# Nanobody recognition of a serine hydrolase domain

The target was a serine hydrolase domain-containing protein from Umbelopsis.

Target sequence: MAPPQSSKLRILCLHGWMQNTEVMTRNMGAIINRFKDSIEFVIPNGTFELPTSMRPGRPTNTPLAAWMIPKRSDGGDLVELEGFSETMEFLVQFLSDQGPFDGILGFSQGAGLSVILMSILSHDDWRERYHVPDHVQPFRLGVILSGFMLYTPSYAEFYQQGKITTPTLHVYSRQDDIISIDRSLQLIDTMFTDAVHASHDLGHRVVATPQLIKDYERFFNRFVYIQPTSTL

Starting nanobody, numbered sequentially along the chain: QVQLVESGGGLVQAGGTLKLSCAASGSTSNIFFMAWYRQAPGKQRELVASIDIYDSTDYADSVKGRFTISKDNAENTLYLRMNSLKPEDTAVYYCKAYTFISKKTYEYWGQGTQVTVSS

Predicted starting complex, target first:
């Protein structure tokens, strides 16, 4: 039996490439703490476990993970993202079993995947193709951190079916040397009709400067349920 | 199915420079992560520097600012340029790669190349 309607928003959070639940939770620490009374952030591990920690100086208690694994041609070009079908099966099942979710938040690879998932949930033909149960509803909001289009020829269709109308907050950095600001702006221009922008100067990372916290507050407060006081 | 062959090690004076190479062959299109490890006498093998398929790099604190990892995708060769070498950098240096095939990761190691830094 589903619990009664919660006053908290529930936001599905997708971590970046070679991260995991532990890393994302730590990096979102200030955001989670600021909204702990109004938002539940749900941070599943990526579909594919990587066998060991692969980054110096960042010990974790759990292995790293990925949603998808890029492949290169012999000439060095990215030609495919392996594991998309399995990741979509996992995410659809997760939405069905652990939902409902009011929103989605993604960082880097997780941001790109979040945009595709938002599109899939909003189009009947893609909902059918990916076996999305009828009770799984489209998201009411999205938060896209260092976003870009996960573009290879096999995924181009997800960016050609019209724009996403779901309200979104997009966070990026001019100092991001992994996902250039131009790629994030191109995503926004191509895919979104109701986008709020926020920026920082700290490069390719999840951050919560005082100004960003205000930006998160302004955006999330559009959606937070307010319980009536018992003293009416 | 991936072979890794290191070269470029040797004896160098403190303050000197070396450039290590790791030539990859075989199923190289499936490589998504490469790294340099080192093992000094009497110590455990440690990760020195890494580079992923998106060219994101990371370094151990002990080598930051002195070592640079890079990759030539067309030649399937990983490099480690080591500047301002110290006696503490003396170790066997190993190349490592991870591949992803049929939903599984596989790891591969080179044979190692000796770096010796004299005071």
């Amino acid at each position: 039996m589903a619990p009664p309607q919660s006053s908290k928003l529930r936001i599905l959070c997708l971590h970046g490439w070679m991260q995991n639940t532990e890393v994302m939770t730590r990096n979102m620490g200030a955001i989670i703490n600021r909204f702990k009374d109004s938002i539940e952030f749900v941070i599943p591990n990526g579909t594919f476990e990587l066998p060991t920690s692969m980054r110096p100086g960042r010990p974790t208690n759990t292995p790293l993970a990925a949603w998808m694994i890029p492949k290169r041609s012999d000439g060095g070009d990215l030609v495919e993202l392996e594991g998309f079908s399995e990741t979509m099966e996992f995410l659809v099942q997760f939405l069905s079993d652990q939902g409902p979710f009011d929103g989605i938040l993604g960082f880097s690879q997780g941001a790109g995947l979040s945009v595709i998932l938002m599109s899939i949930l909003s189009h009947d033909d893609w909902r059918e193709r990916y076996h999305v149960p009828d009770h799984v509803q489209p998201f009411r909001l999205g938060v896209i951190l260092s976003g870009f289009m996960l573009y290879t020829p096999s995924y181009a269709e997800f960016y050609q079916q019209g724009k996403i109308t779901t309200p979104t907050l997009h966070v990026y950095s001019r100092q991001d040397d992994i996902i250039s600001i131009d790629r994030s702006l191109q995503l926004i221009d191509t895919m979104f009709t109701d986008a709020v922008h926020a920026s920082h100067d700290l490069g390719h990372r999840v951050v919560a400067t005082p100004q960003l916290i205000k930006d998160y507050e302004r955006f999330f407060n559009r959606f937070v349920y307010i319980q009536p006081t018992s003293t009416l | 199915q991936v072979q890794l062959v290191e070269s470029g090690g040797g004896l160098v004076q403190a303050g000197g420079t070396l450039k290590l190479s790791c030539a990859a062959s075989g199923s190289t299109s499936n490589i998504f992560f490469m790294a340099w490890y080192r093992q000094a006498p009497g110590k455990q093998r440690e990760l020195v520097a890494s580079i992923d398929i998106y060219d994101s790099t990371d370094y151990a604190d002990s080598v930051k600012g002195r070592f640079t990892i890079s990759k030539d995708n067309a030649e399937n060769t990983l490099y480690l340029r080591m500047n301002s070498l110290k006696p503490e950098d003396t170790a066997v240096y190993y190349c490592k790669a991870y591949t992803f095939i049929s939903k599984k990761t596989y790891e591969y190691w080179g044979q190692g190349t000796q770096v010796t830094v004299s005071s």

All structures and outcomes described here are model predictions, and experiments might show different effects on binding.

## CDR2 and CDR1 along the target's loops

The first trial, Y59N in the binder's CDR2, scored about level with the starting design, which remained the incumbent. Tyr59 had only grazed the target's Pro56, and Asn59 did the same. The aromatic ring apparently contributed little that a small amide could not.

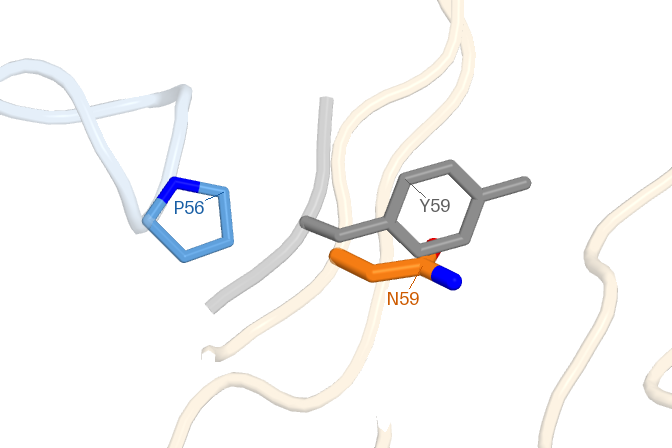
The Y59N substitution beside target Pro56, with the old side chain in gray, the new one in orange and the target in blue. Only one of the repeated predictions is pictured each time, with dashes for its possible hydrogen bonds; the description keeps to bonds found in a majority of the models.

D52Y, also in CDR2, was computed to be neutral and was not retained. Asp52 had formed a hydrogen bond with the target's Trp17 and a salt bridge with its Arg55. Tyr52 gave up both, but lay against target Met18 and hydrogen-bonded to the backbone of target Met54. Among other adjustments, the binder's Asp58 took over the pairing with Arg55. The new interactions plausibly compensated for the old.

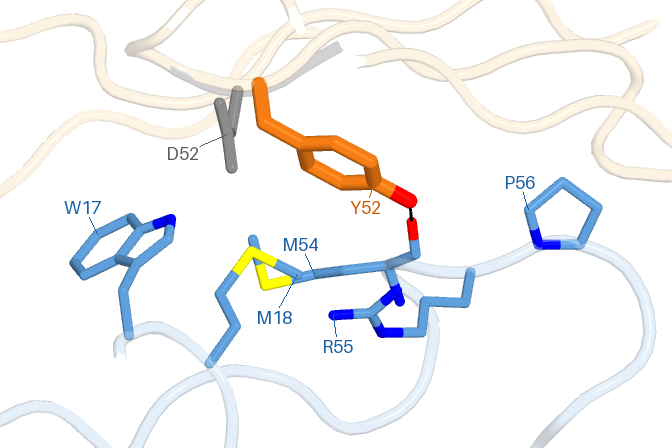
D52Y among target Trp17, Met18, Met54, Arg55 and Pro56.

In CDR1, F32M brought neither a predicted gain nor a loss, so the incumbent stood. Phe32 had rested among the target's Trp17, Leu50, Met54 and Ile69, and Met32 reached all of these except Ile69. A flexible nonpolar chain seemed an adequate substitute for the ring in this hydrophobic patch.

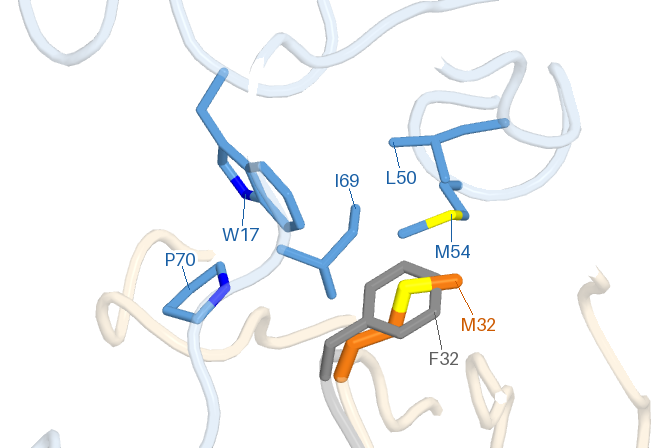
F32M with target Trp17, Leu50, Met54, Ile69 and Pro70.

## CDR3 near target Leu50 and Pro51

The CDR3 substitution T105F scored above the incumbent and replaced it. Thr105 had made only glancing contact with the target's Glu49, Leu50 and Pro51, whereas Phe105 settled against Leu50, Pro51 and Ile69. The binder's Phe32 exchanged its contact with target Leu50 for one with Pro70, and its Tyr54 reached target Val79. The likely benefit was that a broad ring covered nonpolar surface that a short, partly polar side chain could scarcely reach.

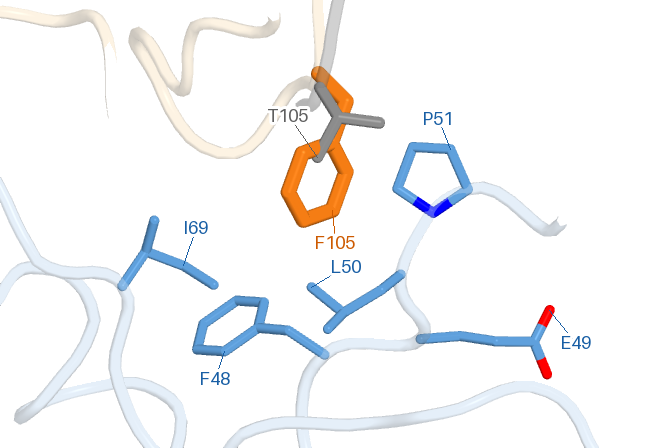
T105F beside target Phe48, Glu49, Leu50, Pro51 and Ile69.

## The CDR2 face

Y54D was inferior by the score to the new incumbent and was discarded. The binder's Tyr54 had lain across the target's Trp17, Pro70 and Val79. Asp54 left all three and met Ile178 instead, while the binder's Phe32 lost its contact with Pro70. A short carboxylate is costly to remove from water and offers little to hydrocarbon neighbors, which probably made it a poor match here.

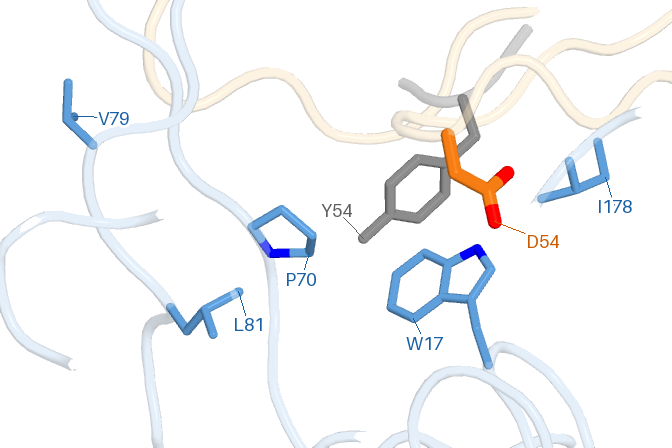
Y54D with target Trp17, Pro70, Val79, Leu81 and Ile178.

Two CDR2 substitutions, S50I and Y59L, together produced a predicted loss, and neither was kept. Ser50 had just brushed the target's Pro56, while Ile50 pressed against both Met54 and Pro56. Leu59 skimmed Pro56, where Tyr59 had no persistent contact in this incumbent. More contact therefore did not mean a better design. Crowding by the branched isoleucine was one possible cause, although the trial did not separate the two changes.

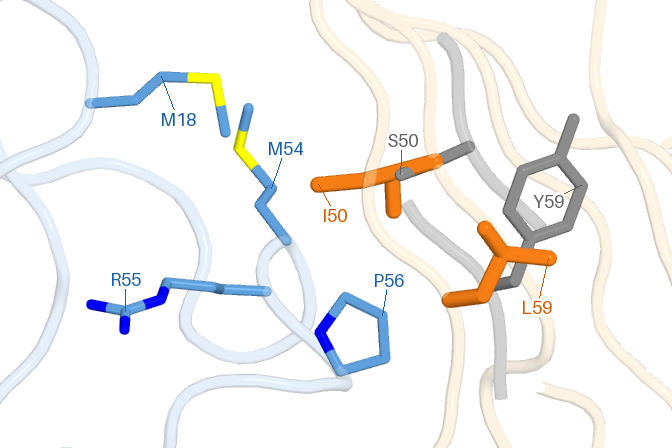
S50I and Y59L near target Met18, Met54, Arg55 and Pro56.

S50G on its own was computed to be favorable and joined Phe105 in the incumbent. The faint contact between Ser50 and target Pro56 disappeared, and Gly50 had no lasting partner on the target. The contacts did not explain the gain. Removing the side chain may have left room for the target's loop or eased the binder's backbone, an interpretation that also fitted the result with isoleucine.

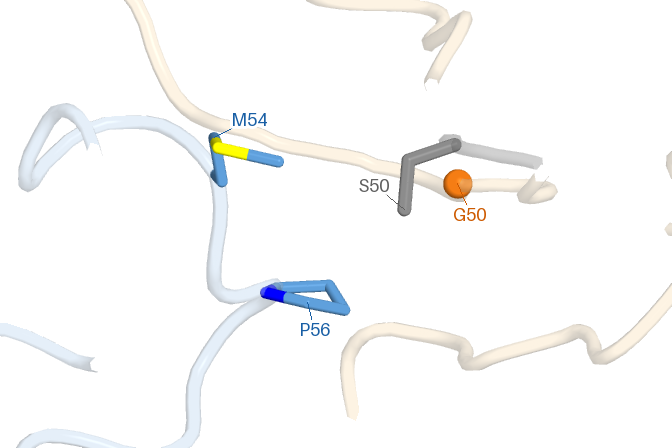
S50G near target Met54 and Pro56.

D52Q scored far below the incumbent and was rejected. In this design Asp52 still accepted a hydrogen bond from the target's Trp17, but Gln52 rested against Met18 without making that bond. Binder residues Asn30, Phe33 and Ile53 also lost interactions with target Lys71, Met18 and Val79, respectively. Unlike the earlier tyrosine, glutamine supplied no replacement hydrogen bond, which may explain the different outcomes, though the two were tested in different backgrounds.

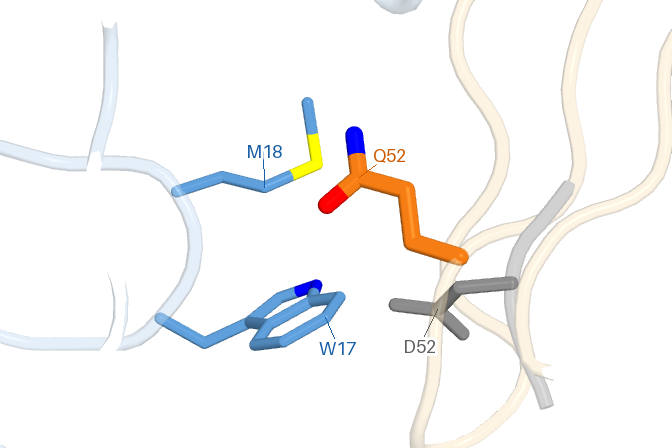
D52Q beside target Trp17 and Met18.

With Y59H the score was essentially unchanged, and Tyr59 stayed. Histidine grazed the target's Pro56 and Gly57, much as tyrosine had grazed Pro56. The hydrogen bond from binder Asn30 to target Lys71 vanished without evident cost. As with asparagine, position 59 behaved like a tolerant site at the edge of the interface.

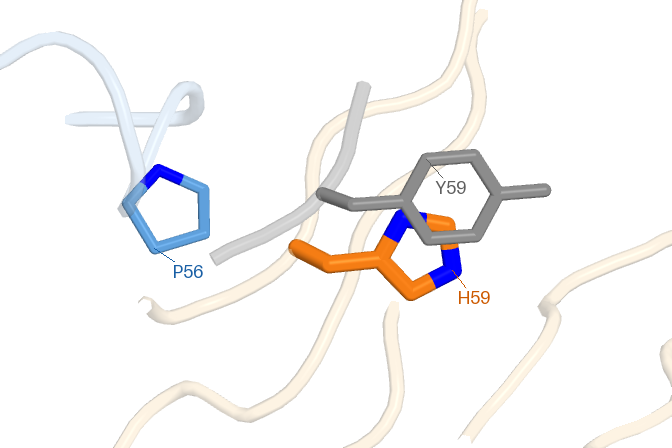
Y59H next to target Pro56.

## CDR3 and the neighboring binder loops

Y106L in CDR3 was computed to be neutral and was not adopted. Neither tyrosine nor leucine engaged the target consistently. Although it directly followed Phe105 in the binder's sequence, this side chain appeared to take no real part in recognition.

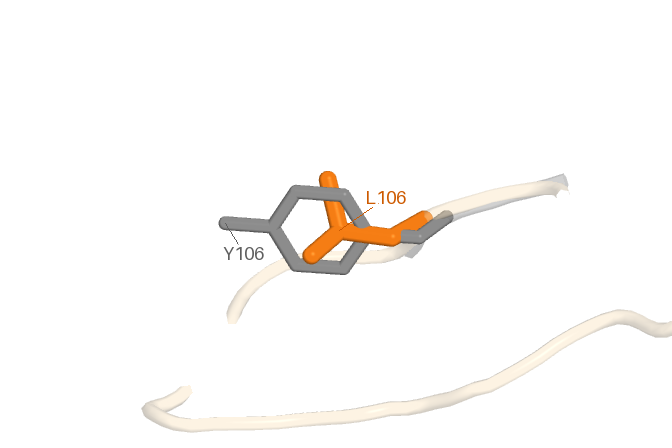
Y106L, with no target residue close enough to be drawn.

Combining D52L in CDR2 with F100L in CDR3 caused a large predicted loss, leaving the incumbent in place. Asp52 had held its hydrogen bond to target Trp17, and Phe100 had lain against target Phe48, Ile69 and Glu82. The variant could not be placed reliably on the target, so its contacts could not be interpreted. Leucine can neither accept a hydrogen bond nor offer a flat aromatic face, and either deficit, or both, could have been responsible.

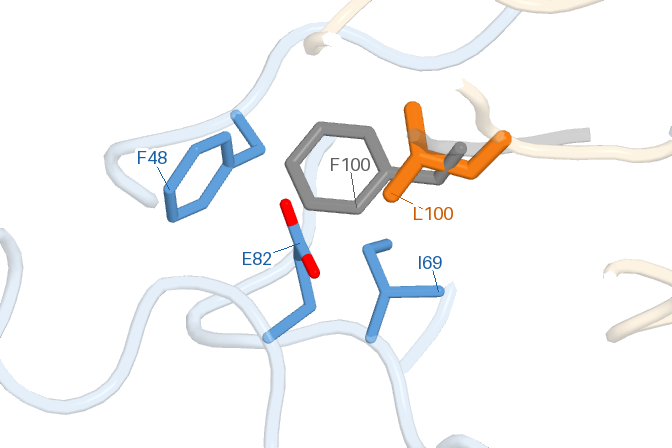
F100L with target Phe48, Ile69 and Glu82.

The CDR3 substitution Y98F scored on a par with the incumbent, which kept its tyrosine. Tyr98 had contacted the target's Pro51 and Met54 and hydrogen-bonded to Ser53. Phe98 touched all three but lacked the hydroxyl for that bond. The bond evidently added little, perhaps because water could satisfy the same polar groups about as well.

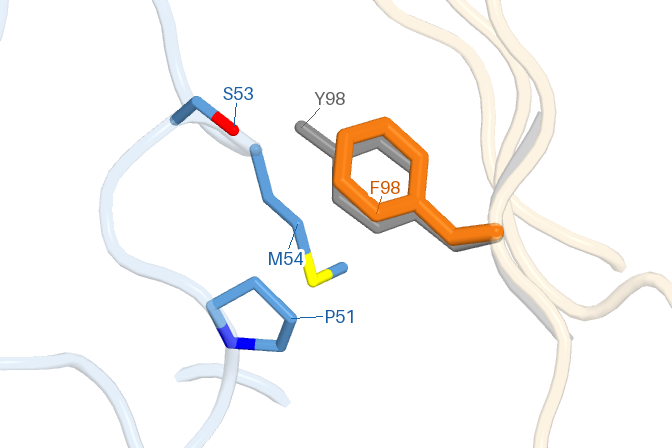
Y98F beside target Pro51, Ser53 and Met54.

## CDR1 and its partners in CDR2 and CDR3

S29T and F33V, made together in CDR1, were superior by the score, and both entered the incumbent. Thr29 preserved the hydrogen bond that Ser29 had made, backbone to backbone, with target Arg72, and added nonpolar contact with that residue. Val33 still reached the target's Met18 and Met54, as the larger Phe33 had. Nearby, binder Phe32 and Tyr98 moved off Met54, and Tyr98 met target Thr52. The extra methyl at position 29 or the reduced bulk at 33 could have helped, but neither was tested alone.

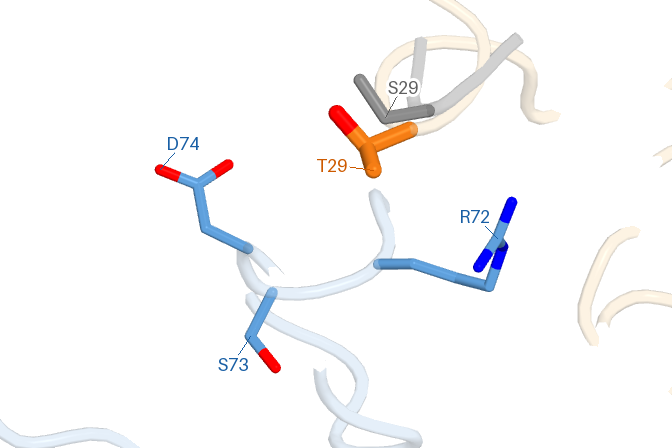
S29T beside target Arg72, Ser73 and Asp74.

The reversion T29S, paired with F105I, was computed to be strongly unfavorable and was dropped. Ser29 only skimmed the target's Lys71 and Arg72, without the backbone hydrogen bond or the close contact of Thr29. Ile105 retained target Leu50 and Pro51 but not Phe48 and Ile69, both of which Phe105 had reached in the incumbent. Two separate footholds thus weakened at once. The result suggested that hydrophobicity at 105 might be insufficient without the span of a ring, although the change at 29 could have shared the cost.

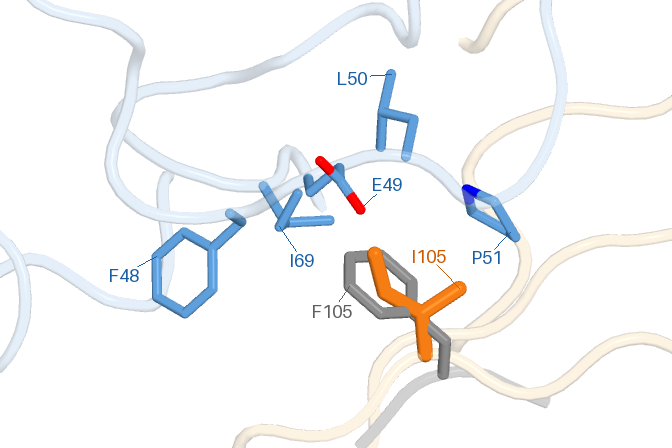
F105I with target Phe48, Glu49, Leu50, Pro51 and Ile69.

D52W was markedly inferior by the score and was not carried forward. Trp52 met the target's Met18 in place of the hydrogen bond from Asp52 to Trp17, and the nanobody settled into a different position. Binder Ile53 lost target Lys71, Arg72 and Val79, while binder Thr29 gained Ser73 and Asp74. Like glutamine, tryptophan removed a polar anchor without providing another, and its bulk may have contributed to the displacement.

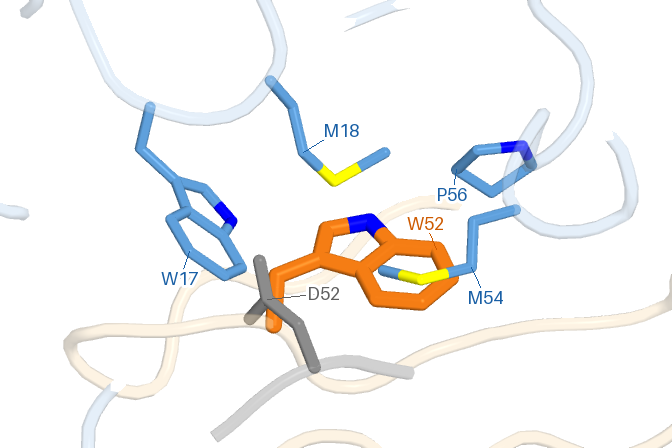
D52W among target Trp17, Met18, Met54 and Pro56.

A trial of V33Y with F100Y scored below the incumbent, so both were set aside. Tyr33 contacted the same target residues as Val33, namely Met18 and Met54. Tyr100 kept target Phe48 and Ile69 but lost Glu82, and the binder's Lys103 lost its close side-chain packing with target Glu86. Renewed bulk at 33, or hydroxyls introduced into largely nonpolar surroundings, might have been to blame. The individual effects remained unresolved.

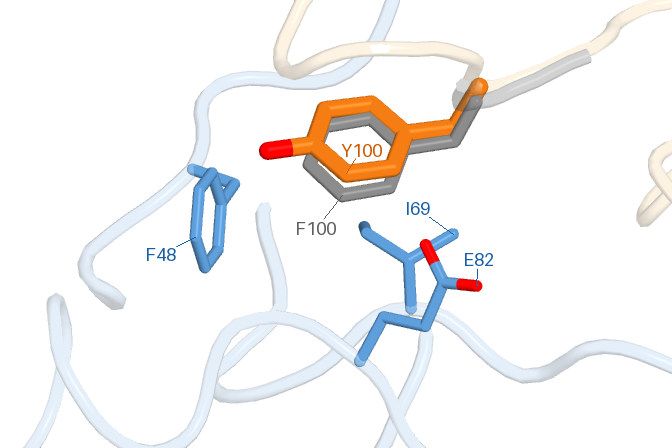
F100Y beside target Phe48, Ile69 and Glu82.

The CDR3 pair F105S and E107Q gave a large predicted loss and left the incumbent unchanged. Ser105 merely brushed target Pro51, abandoning the patch of Phe48, Leu50, Pro51 and Ile69 that phenylalanine had covered. Position 107 grazed Pro51 as either glutamate or glutamine. Farther away, binder Thr29 lost its backbone bond to target Arg72, and binder Phe32 slid from Ile69 and Pro70 toward Leu50 and Met54. Removal of the ring was the likelier cause, given the earlier gain from T105F alone, though an effect of E107Q could not be excluded.

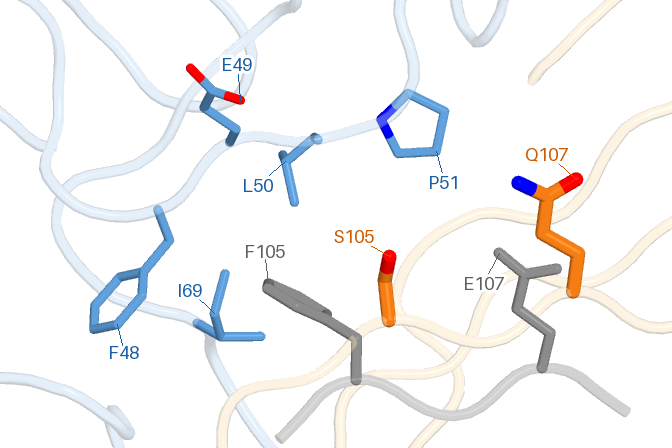
F105S and E107Q near target Phe48, Glu49, Leu50, Pro51 and Ile69.

## The complex as a whole

The best design carried S29T, F33V, S50G and T105F. It scored far above the starting nanobody, and its interface was predicted with confidence.

Final sequence: QVQLVESGGGLVQAGGTLKLSCAASGSTTNIFVMAWYRQAPGKQRELVAGIDIYDSTDYADSVKGRFTISKDNAENTLYLRMNSLKPEDTAVYYCKAYTFISKKFYEYWGQGTQVTVSS

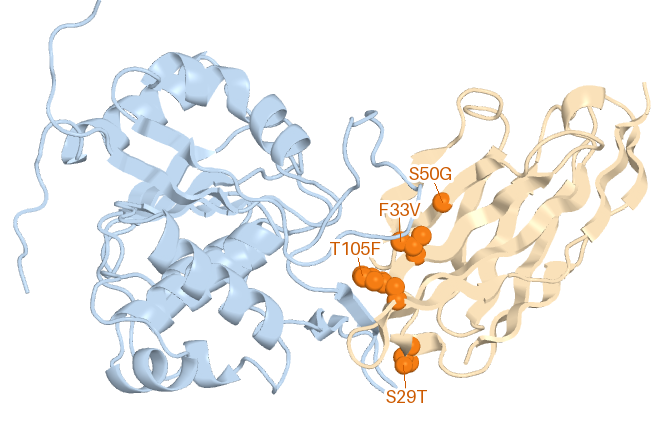
The final complex, with the target in pale blue, the binder in pale orange and the side chains that differ from the start as orange spheres.

The predictions favored aromatic coverage of two nonpolar regions of the target. The binder's Phe105 and Phe100 shared the surface around target Phe48 and Ile69, with Phe105 extending over Leu50 and Pro51. Binder Phe32, Ile53 and Tyr54 covered the region of target Trp17, Pro70 and Val79. Methionine was tolerated at 32, but aspartate at 54 was disfavored, as were the variants with smaller residues at 105.

Among polar interactions, the predictions favored keeping the hydrogen bond from binder Asp52 to target Trp17. Of the replacements tried, only tyrosine, which found another hydrogen bond, held level. The best design also had a backbone bond from binder Thr29 to target Arg72 and a salt bridge from binder Lys103 to target Glu86, although neither was tested in isolation.

Near the target's Met18, Met54 and Pro56, the predictions leaned toward small binder residues: glycine at 50 and, on the evidence of paired substitutions only, valine at 33. Binder positions 59 and 106 and the hydroxyl of Tyr98 mattered little. The changes to avoid, by these computations, were stripping rings from the nonpolar patches, removing the bond to Trp17 without a substitute, and probably adding bulk beside the target's Met54 and Pro56 at position 50.